The target is a 2OG-Fe dioxygenase family protein from Enterobacterales, or possibly one domain of it, and the starting design is a 63-residue minibinder with two helices. Every structure and outcome here is computed, with no binding measurements behind it.

Target sequence: MLLDNIFIEGAQFSSKTLQEQTFREMYDKLEFDPYANEKIRKRAYRRYTFTAKKGLVKSNNSTYFQTYDSNNVDGGKNRDFIDIPDEITNNELFKKTLLTDVDYIINKTKLNQFDIGVHPIRYVATEKHPSYSSPLWLHKDDEDLVFLHFLSKSDNAVGGDSIISKDGKSINIVKSLSTFMDTIVLTKEFFHAVTPLGCTQQNSTSYRDILLVTLESKVQKK

Starting binder: DRFKSILKFQLEELKIIDKQLDKLIEERKEKGDKDEEEDEEIKKAKKTVKKLIKIFKNKIEKN

Co-folded model of the target and the binder:
């Protein structure tokens, strides 16, 4: 079925509990997205280049771009986010996640050299102020492959459901990620949306933490 | 003002999602799809979308 081709259970990424817990807690170090109109999400960005000889190496290019066609809210501009904090990049589970995604990319595409973008994101909502991703409605990303890894969601959170469509009009799959490292793999075969995040408690904040890993469309050579 | 426009856009998208989840439920019935886990996911998503619609309406009306 369609879900079997795009969903990876978190058990394939999960290891023992302490690394998992510290990975989730490091999201407290993220800073608010300066390109969002409101304080609705925190994020960072780092680009890596993969080669067989060197493995993953941090790229000097730290600017992220989406076309306006793929993101009609925040697209069409270069965005400079803060670099990923060392507490996150030094975490062993983070490293294993990236290498697992790299292996998937190699097996799927047969590429042996490529760049990936890595985006830790914390969506934040209150009862009176929902959070949203950009874009909200069904779209295709610019990237050929996107891994959406779920890390955690507060008990008072509502929403953040993934929606998949073959034709960009009808919903074929809806999935609520709930287990650490449950993963959706997005390709250009399908349209995708994520519903907004809300909070069910007064005077409280809710959150949803994800890690996006993107195969960049083109490899830049020296 | 720009934020209010984004909220209104997202509210309309949520309403579309709600109606399309109804269509998905109906299509699965017509095809005889019998996957209880998928059915539960769809029902949960409908409840969530309805809650989000209320949240967005309240935010738009109070601002």
């Amino acid at each position: 079925m369609l879900l079997d081709n795009i969903f990876i259970e978190g058990a394939q990424f999960s290891s023992k509990t302490l690394q998992e817990q510290t990975f989730r807690e490091m999201y407290d170090k993220l800073e608010f997205d300066p390109y969002a109109n409101e304080k609705i999400r925190k994020r960072a960005y780092r680009r890596y280049t993969f080669t067989a000889k060197k493995g993953l190496v941090k790229s000097n290019n730290s600017t992220y771009f989406q076309t306006y066609d793929s993101n009609n809210v925040d697209g069409g501009k270069n965005r400079d986010f803060i670099d990923i904090p060392d507490e996150i990049t030094n975490n062993e589970l983070f490293k294993k996640t990236l290498l697992t995604d790299v292996d998937y990319i190699i097996n799927k595409t047969k590429l042996n050299q490529f760049d990936i973008g890595v985006h830790p994101i914390r969506y934040v909502a209150t009862e009176k102020h929902p959070s949203y991703s950009s874009p909200l409605w069904l779209h295709k990303d610019d990237e050929d492959l996107v891994f959406l890894h779920f890390l955690s969601k507060s008990d008072n959170a509502v929403g953040g459901d993934s929606i998949i469509s073959k034709d960009g009009k009808s919903i074929n799959i809806v999935k609520s990620l709930s287990t650490f490292m449950d993963t959706i793999v997005l390709t250009k075969e399908f349209f995708h949306a994520v519903t907004p995040l809300g909070c069910t408690q007064q005077n409280s904040t809710s959150y949803r933490d994800i890690l996006l890993v993107t195969l960049e469309s083109k490899v830049q050579k020296k | 003002d720009r934020f209010k426009s984004i909220l209104k856009f997202q509210l309309e998208e949520l309403k579309i999602i709600d109606k399309q989840l109804d269509k998905l439920i109906e299509e699965r019935k017509e095809k005889g799809d019998k996957d209880e886990e998928e059915d539960e996911e769809i029902k949960k998503a409908k409840k969530t979308v309805k809650k989000l619609i209320k949240i967005f309406k309240n935010k738009i009306e109070k601002n």

The binder's first helix runs from the target's E38 and H129, past Y132, L136 and W137, to I171. Its second helix lies across the target's V174, V158, P196 and P130, and the binder's E41 forms a salt bridge with target K175. All substitutions below are in the binder, and the residues they touch belong to the target.

Q: F3 rests against E38 and H129, E13 lies on W137, and I16 only grazes that tryptophan. If F3K, E13V and I16M were the only differences from the starting design, would predicted binding remain the same?

A: No, it would increase, and this candidate becomes the running best. V13 and M16 both meet W137, while K3 keeps E38 but leaves H129. The binder's F9 also reaches W137, and its K59 pairs with target E38. Nonpolar side chains probably suit the indole ring better than a glutamate does, though no substitution is tested alone.

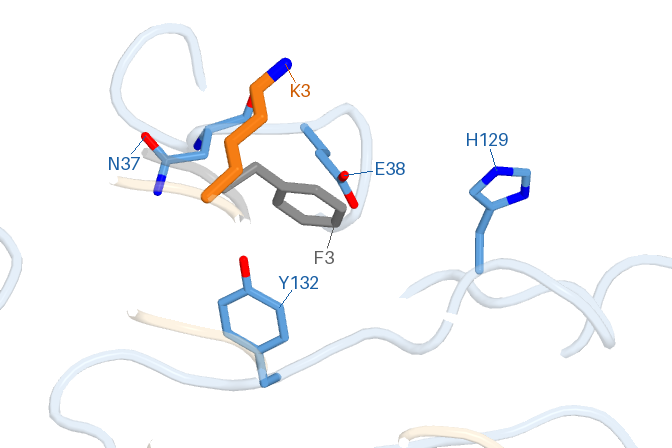
F3K beside target N37, E38, H129 and Y132, with the old side chain gray, the new one orange and target residues blue. Only one of the repeated predictions is pictured each time, with dashes for its possible hydrogen bonds; the text follows the consensus of the predictions, so the two can differ.

Q: Q20 touches I171, L24 brushes I171 and N172, and A45 sits on V174. Does the Q20L, L24F, A45V candidate gain or lose predicted affinity compared with the running best?

A: It gains predicted affinity and is the new running best. L20 spans W137 and I171, F24 settles against I171 and N172, and V45 reaches D161 as well as V174. The added hydrophobic surface plausibly covers this patch more fully, outweighing contacts lost by the binder's F9, I17 and L21.

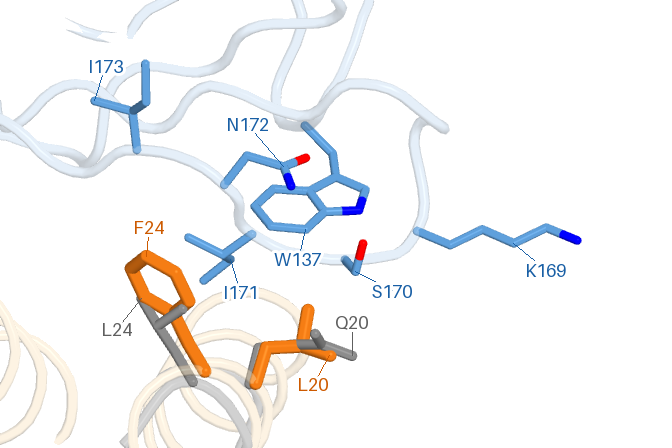
Q20L and L24F near target W137, I171 and N172.

Q: R2 hydrogen-bonds to N37 and the V73 backbone, Q10 touches P196, and I17 lies against W137 and I163. How do R2H, Q10H and I17T alter modelled recognition of the target?

A: Recognition is essentially unchanged in the model, so the running best stays. H2 loses the hydrogen bonds and T17 makes only glancing contacts, while H10 moves onto Y132 and L136. A useful ring contact may be offsetting the losses.

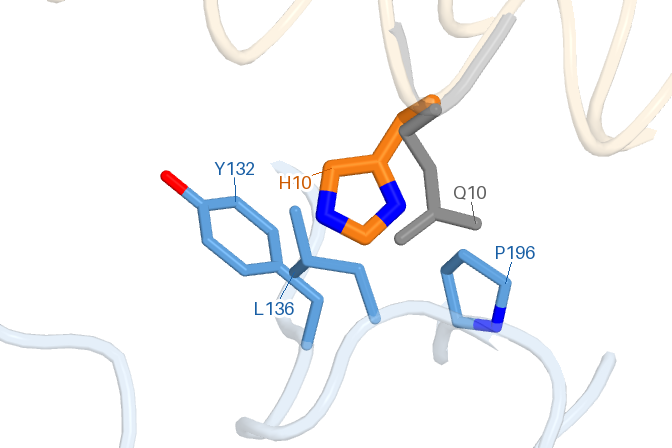
Q10H with target Y132, L136 and P196.

Q: F9 leans on L136, I17 on W137 and I163, and F24 on I171 and N172. What happens to predicted binding if we go with F9L, I17L and F24H?

A: It stays roughly level, and the candidate is not kept. Each new side chain retains its partners, and H24 adds a hydrogen bond to the I171 backbone. Covering the same surface probably accounts for the tie.

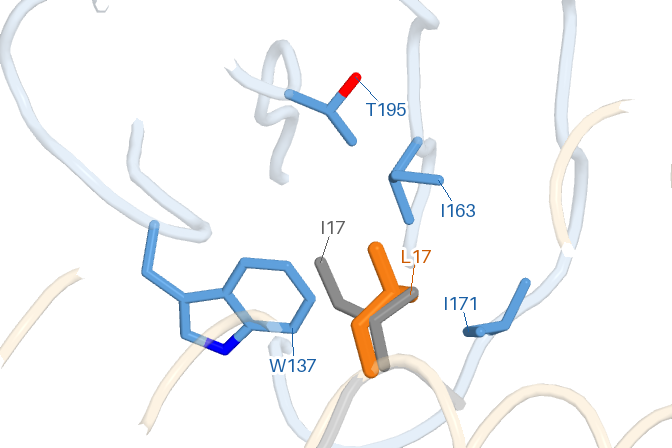
I17L among target W137, I163, I171 and T195.

Q: R2 bonds to N37 and the V73 backbone, K3 touches E38, and T48 touches V158. If R2M, K3R and T48V were the only differences from the running best, would predicted binding remain the same?

A: No, it would fall sharply, so all three are dropped. M2 finds no lasting partner, although R3 forms a salt bridge with E38 and V48 stays on V158. Losing the hydrogen bonds of R2 could matter, but the R2H candidate lost them with no net penalty. The contacts do not explain a fall this large.

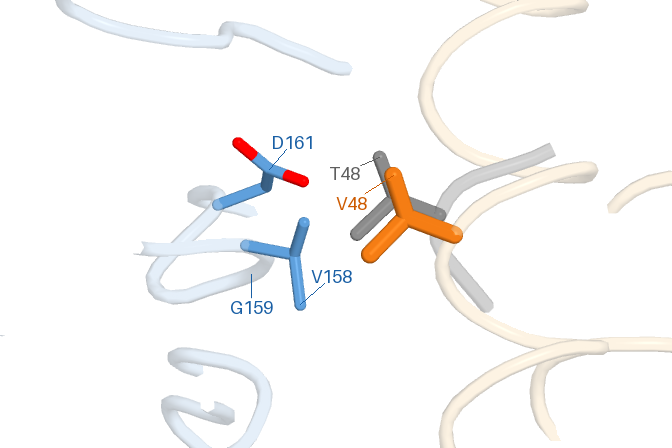
T48V beside target V158, G159 and D161.

Q: I42 rests on V174, K44 skims S176, and F56 covers P130 and P196. Is the I42L, K44T, F56Y candidate expected to gain or lose affinity?

A: It loses a great deal of predicted affinity and is set aside. L42 keeps V174 and T44 grazes V158, but Y56 leaves P196 and only brushes P130 and Y132. The binder's R2, K3 and I6 lose contacts too. Tyrosine's hydroxyl may fit poorly between the prolines and shift the binder, though the other substitutions could contribute.

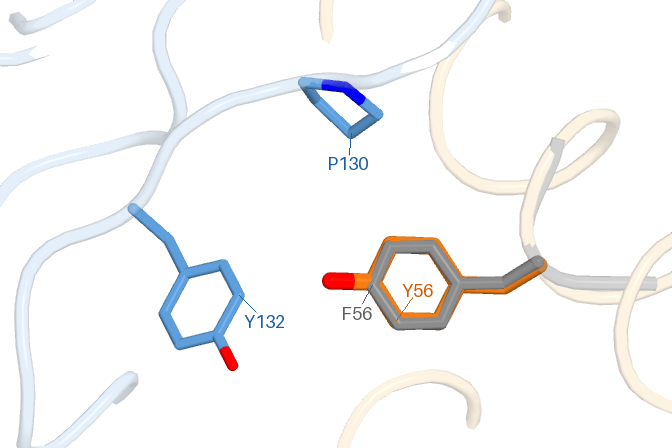
F56Y near target P130 and Y132, with the old binder laid onto the new pose.

Q: F24 meets I171 and N172, K44 lightly touches S176, and F56 lies over P130 and P196. How do F24I, K44L and F56V alter modelled recognition?

A: Predicted recognition worsens greatly, and the running best stands. The binder has no reliable placement, so new contacts cannot be read. Replacing both aromatic rings with smaller, branched side chains may strip support from both ends of the interface.

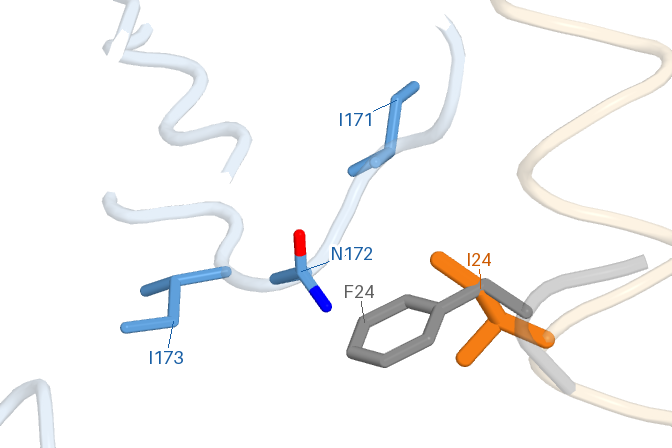
F24I by target I171, N172 and I173.

Q: L20 bridges W137 and I171, I55 touches P130, and F56 touches P130 and P196. What happens to predicted binding with L20I, I55T and F56V?

A: It gets much weaker in the model, which cannot settle on a pose, and nothing is carried forward. Shrinking both 55 and 56 probably leaves the prolines poorly covered. F56V is shared with the previous candidate, which makes it a suspect without proving its role.

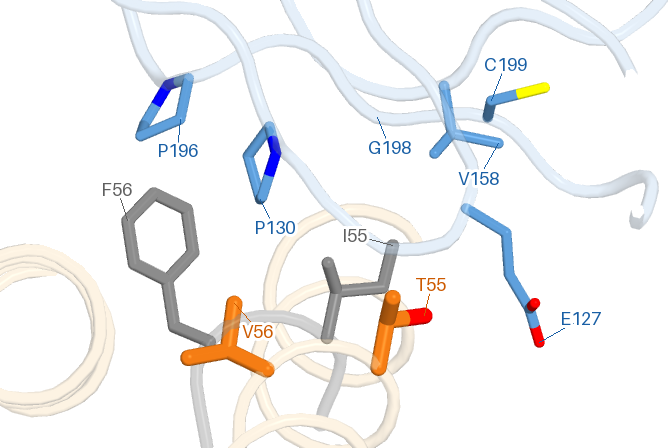
I55T and F56V near target P130, V158, P196 and G198.

Q: F9 contacts L136, F24 contacts I171 and N172, and I42 contacts V174. If F9H, F24Y and I42R were the only changes to the running best, would predicted binding remain the same?

A: No, it would decrease steeply, and the candidate is discarded. H9 keeps L136, Y24 holds I171 but loses N172, and R42 touches V174 while hydrogen-bonding to the N172 backbone. A charge beside the nonpolar V174 may be costly, but the contacts change too little to identify the cause.

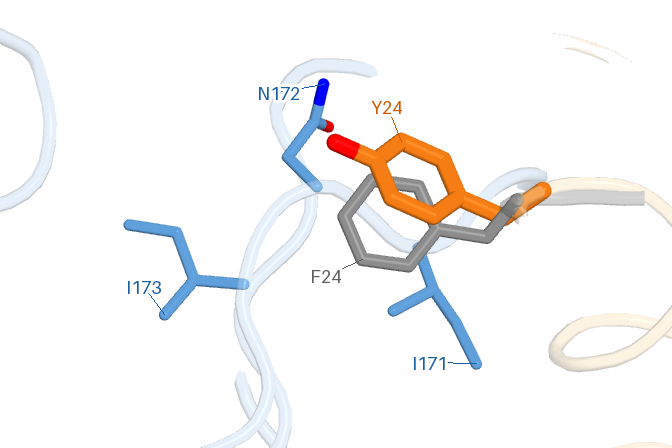
F24Y alongside target I171, N172 and I173.

Q: V13 lies on W137, K51 on V158, and F56 on P130 and P196. Does the V13L, K51A, F56H candidate gain or lose predicted affinity?

A: It loses predicted affinity, so the running best holds. L13 adds L136, while A51 scarcely reaches V158. H56 keeps P130 but trades P196 for a hydrogen bond to Y132, and the binder's R2, K3 and I6 again lose contacts. New hydrogen bonds, including one from binder T48 to target D161, apparently do not repay the lost packing.

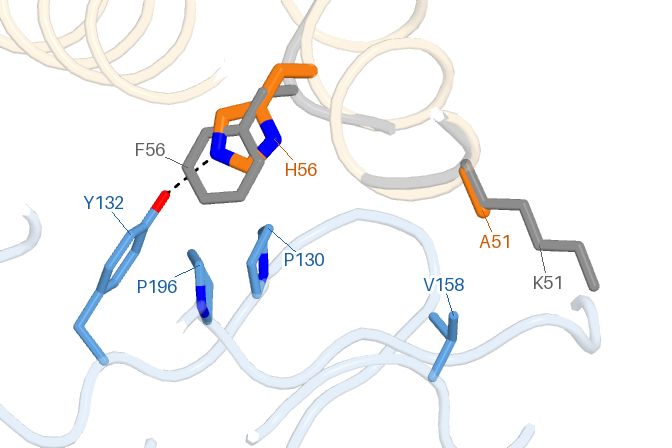
F56H and K51A with target P130, Y132, V158 and P196.

Q: K44 grazes S176, K51 rests on V158, and I55 rests on P130. How do K44L, K51L and I55V alter modelled recognition?

A: Predicted recognition is about the same, and the substitutions are not adopted. L44 has no stable partner, L51 just reaches V158, and V55 keeps P130. The binder's R2 and E41 gain salt bridges to target D74 and K175. These positions seem tolerant, which suggests that K44L was not the main problem when combined with F24I and F56V.

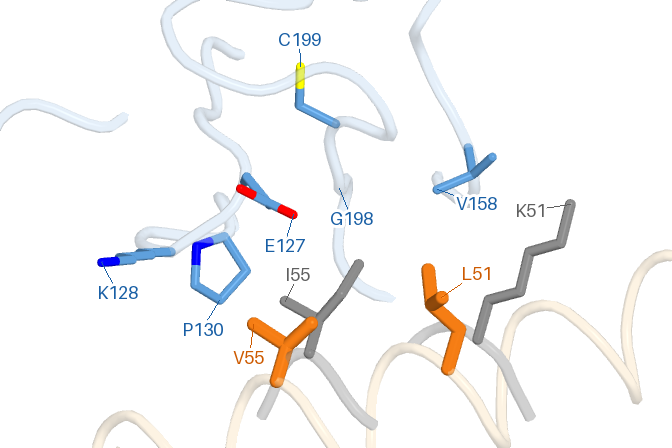
I55V and K51L near target P130, V158 and G198.

Q: Q10 and L52 both touch P196, and V13 touches W137. What happens to predicted binding if we go with Q10T, V13E and L52K?

A: Predicted binding gets far weaker, with no dependable pose, and the running best stays. The starting design docked with E13, so the stronger suspicion falls on L52K, which would bring a charge against the nonpolar ring of P196. Q10T may also contribute.

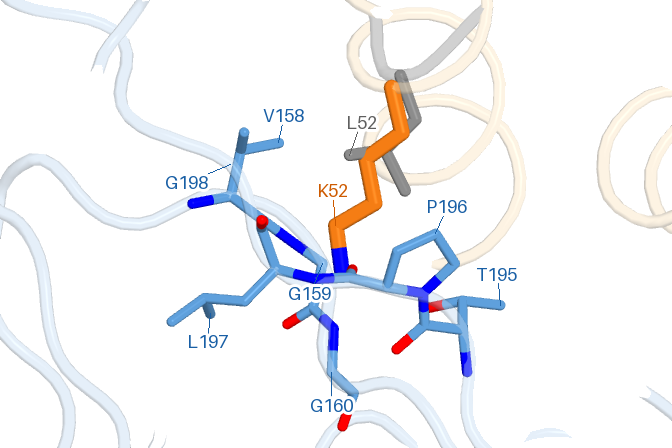
L52K near target V158, T195 and P196, with the variant laid onto the earlier design's pose.

Q: I6 lies against Y132 and L136, I42 against V174, and F56 against P130 and P196. If I6L, I42E and F56K were the only differences, would predicted binding remain the same?

A: No, it would drop heavily, and the candidate is rejected. The model finds no convincing way to dock it. I6L is chemically mild, so the likelier cause is placing charges at 42 and 56, both of which faced hydrophobic surface.

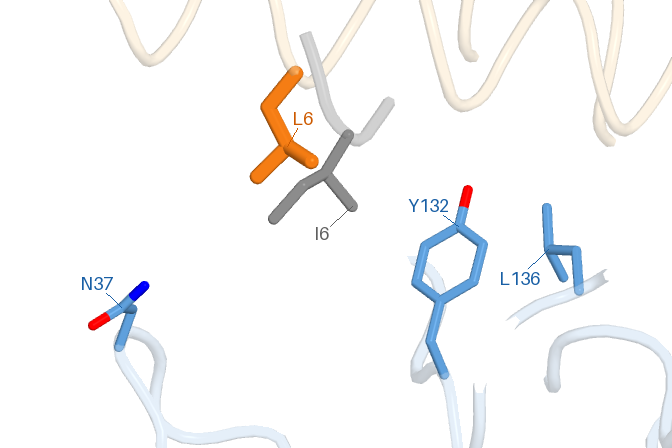
I6L beside target N37, Y132 and L136.

Q: Q10 touches P196, I17 touches W137 and I163, and K59 brushes K128, H129 and P130. Does the Q10H, I17T, K59A candidate gain or lose predicted affinity?

A: It gains predicted affinity and becomes the running best. H10 contacts Y132, L136 and P196, T17 keeps W137, and A59 sits on P130. The binder's L7 now reaches P130, and its K3 hydrogen-bonds to H129. Q10H and I17T earlier produced a tie when paired with R2H, so the difference lies in adding K59A, keeping R2, or both. Removing a long, positive side chain near target K128 may let the helices settle closer to this loop.

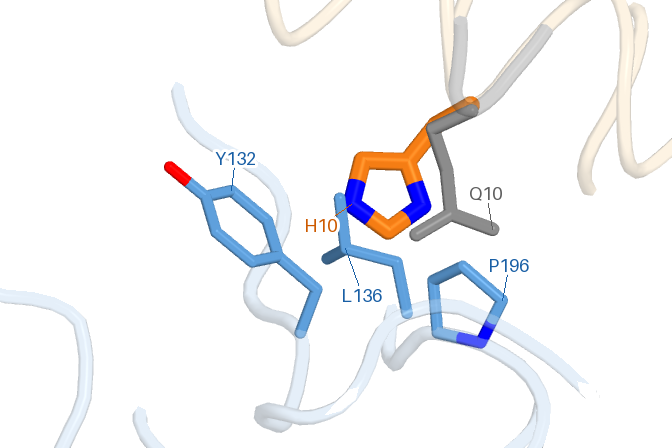
Q10H against target Y132, L136 and P196.

Q: L7 touches P130, K51 touches V158, and F56 covers P130 and P196. How do L7N, K51R and F56M alter modelled recognition?

A: Predicted recognition worsens, and the running best is retained. N7 makes no persistent contact, and the binder's T17 slips off W137, while R51 and M56 keep their partners. The loss probably reflects poorer cover of P130, since asparagine is polar and methionine lacks a flat ring.

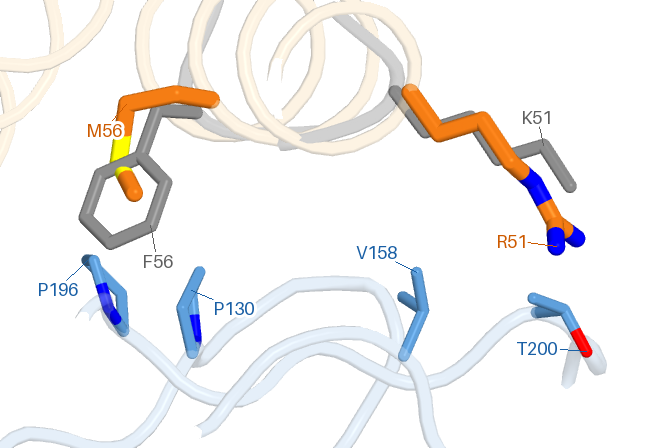
F56M and K51R near target P130, V158 and P196.

The best design overall carries F3K, Q10H, E13V, I16M, I17T, Q20L, L24F, A45V and K59A. It is predicted to bind far better than the starting design, and its interface is modelled with confidence.

Best design: DRKKSILKFHLEVLKMTDKLLDKFIEERKEKGDKDEEEDEEIKKVKKTVKKLIKIFKNAIEKN

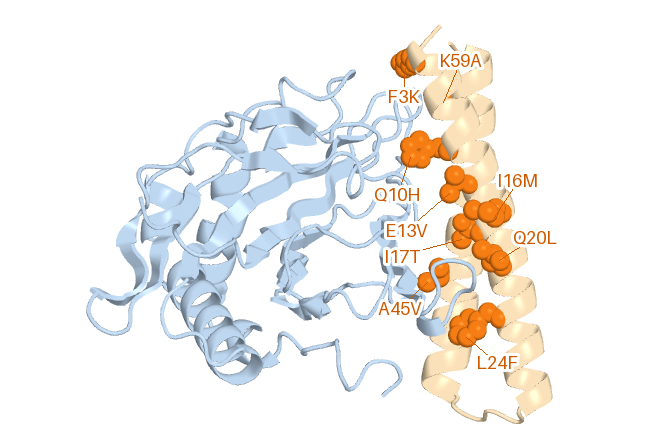
The whole final complex, with the target pale blue, the binder pale orange and the side chains that differ from the start as orange spheres.

The predictions favor a binder that covers two largely hydrophobic regions, although substitutions were always tested in groups and single-position preferences remain inferences. Around target P130 and P196, they favor phenylalanine at binder position 56, leucines at 7 and 52, and a small side chain at 59, with histidine at 10 reaching across to Y132 and L136. Every candidate that replaces F56 fares worse, whether with tyrosine, valine, histidine, lysine or methionine.

Along target W137, I171 and V174, the predictions favor nonpolar side chains at binder positions 13, 16, 20 and 45, a ring such as phenylalanine at 24, and isoleucine at 42, where even leucine appears only in a much poorer candidate. Positions 17, 44, 51 and 55 accept some variation. The predictions argue against charges at 42, 52 and 56, against losing nonpolar cover on the prolines, and against counting on an extra hydrogen bond or salt bridge to replace that packing.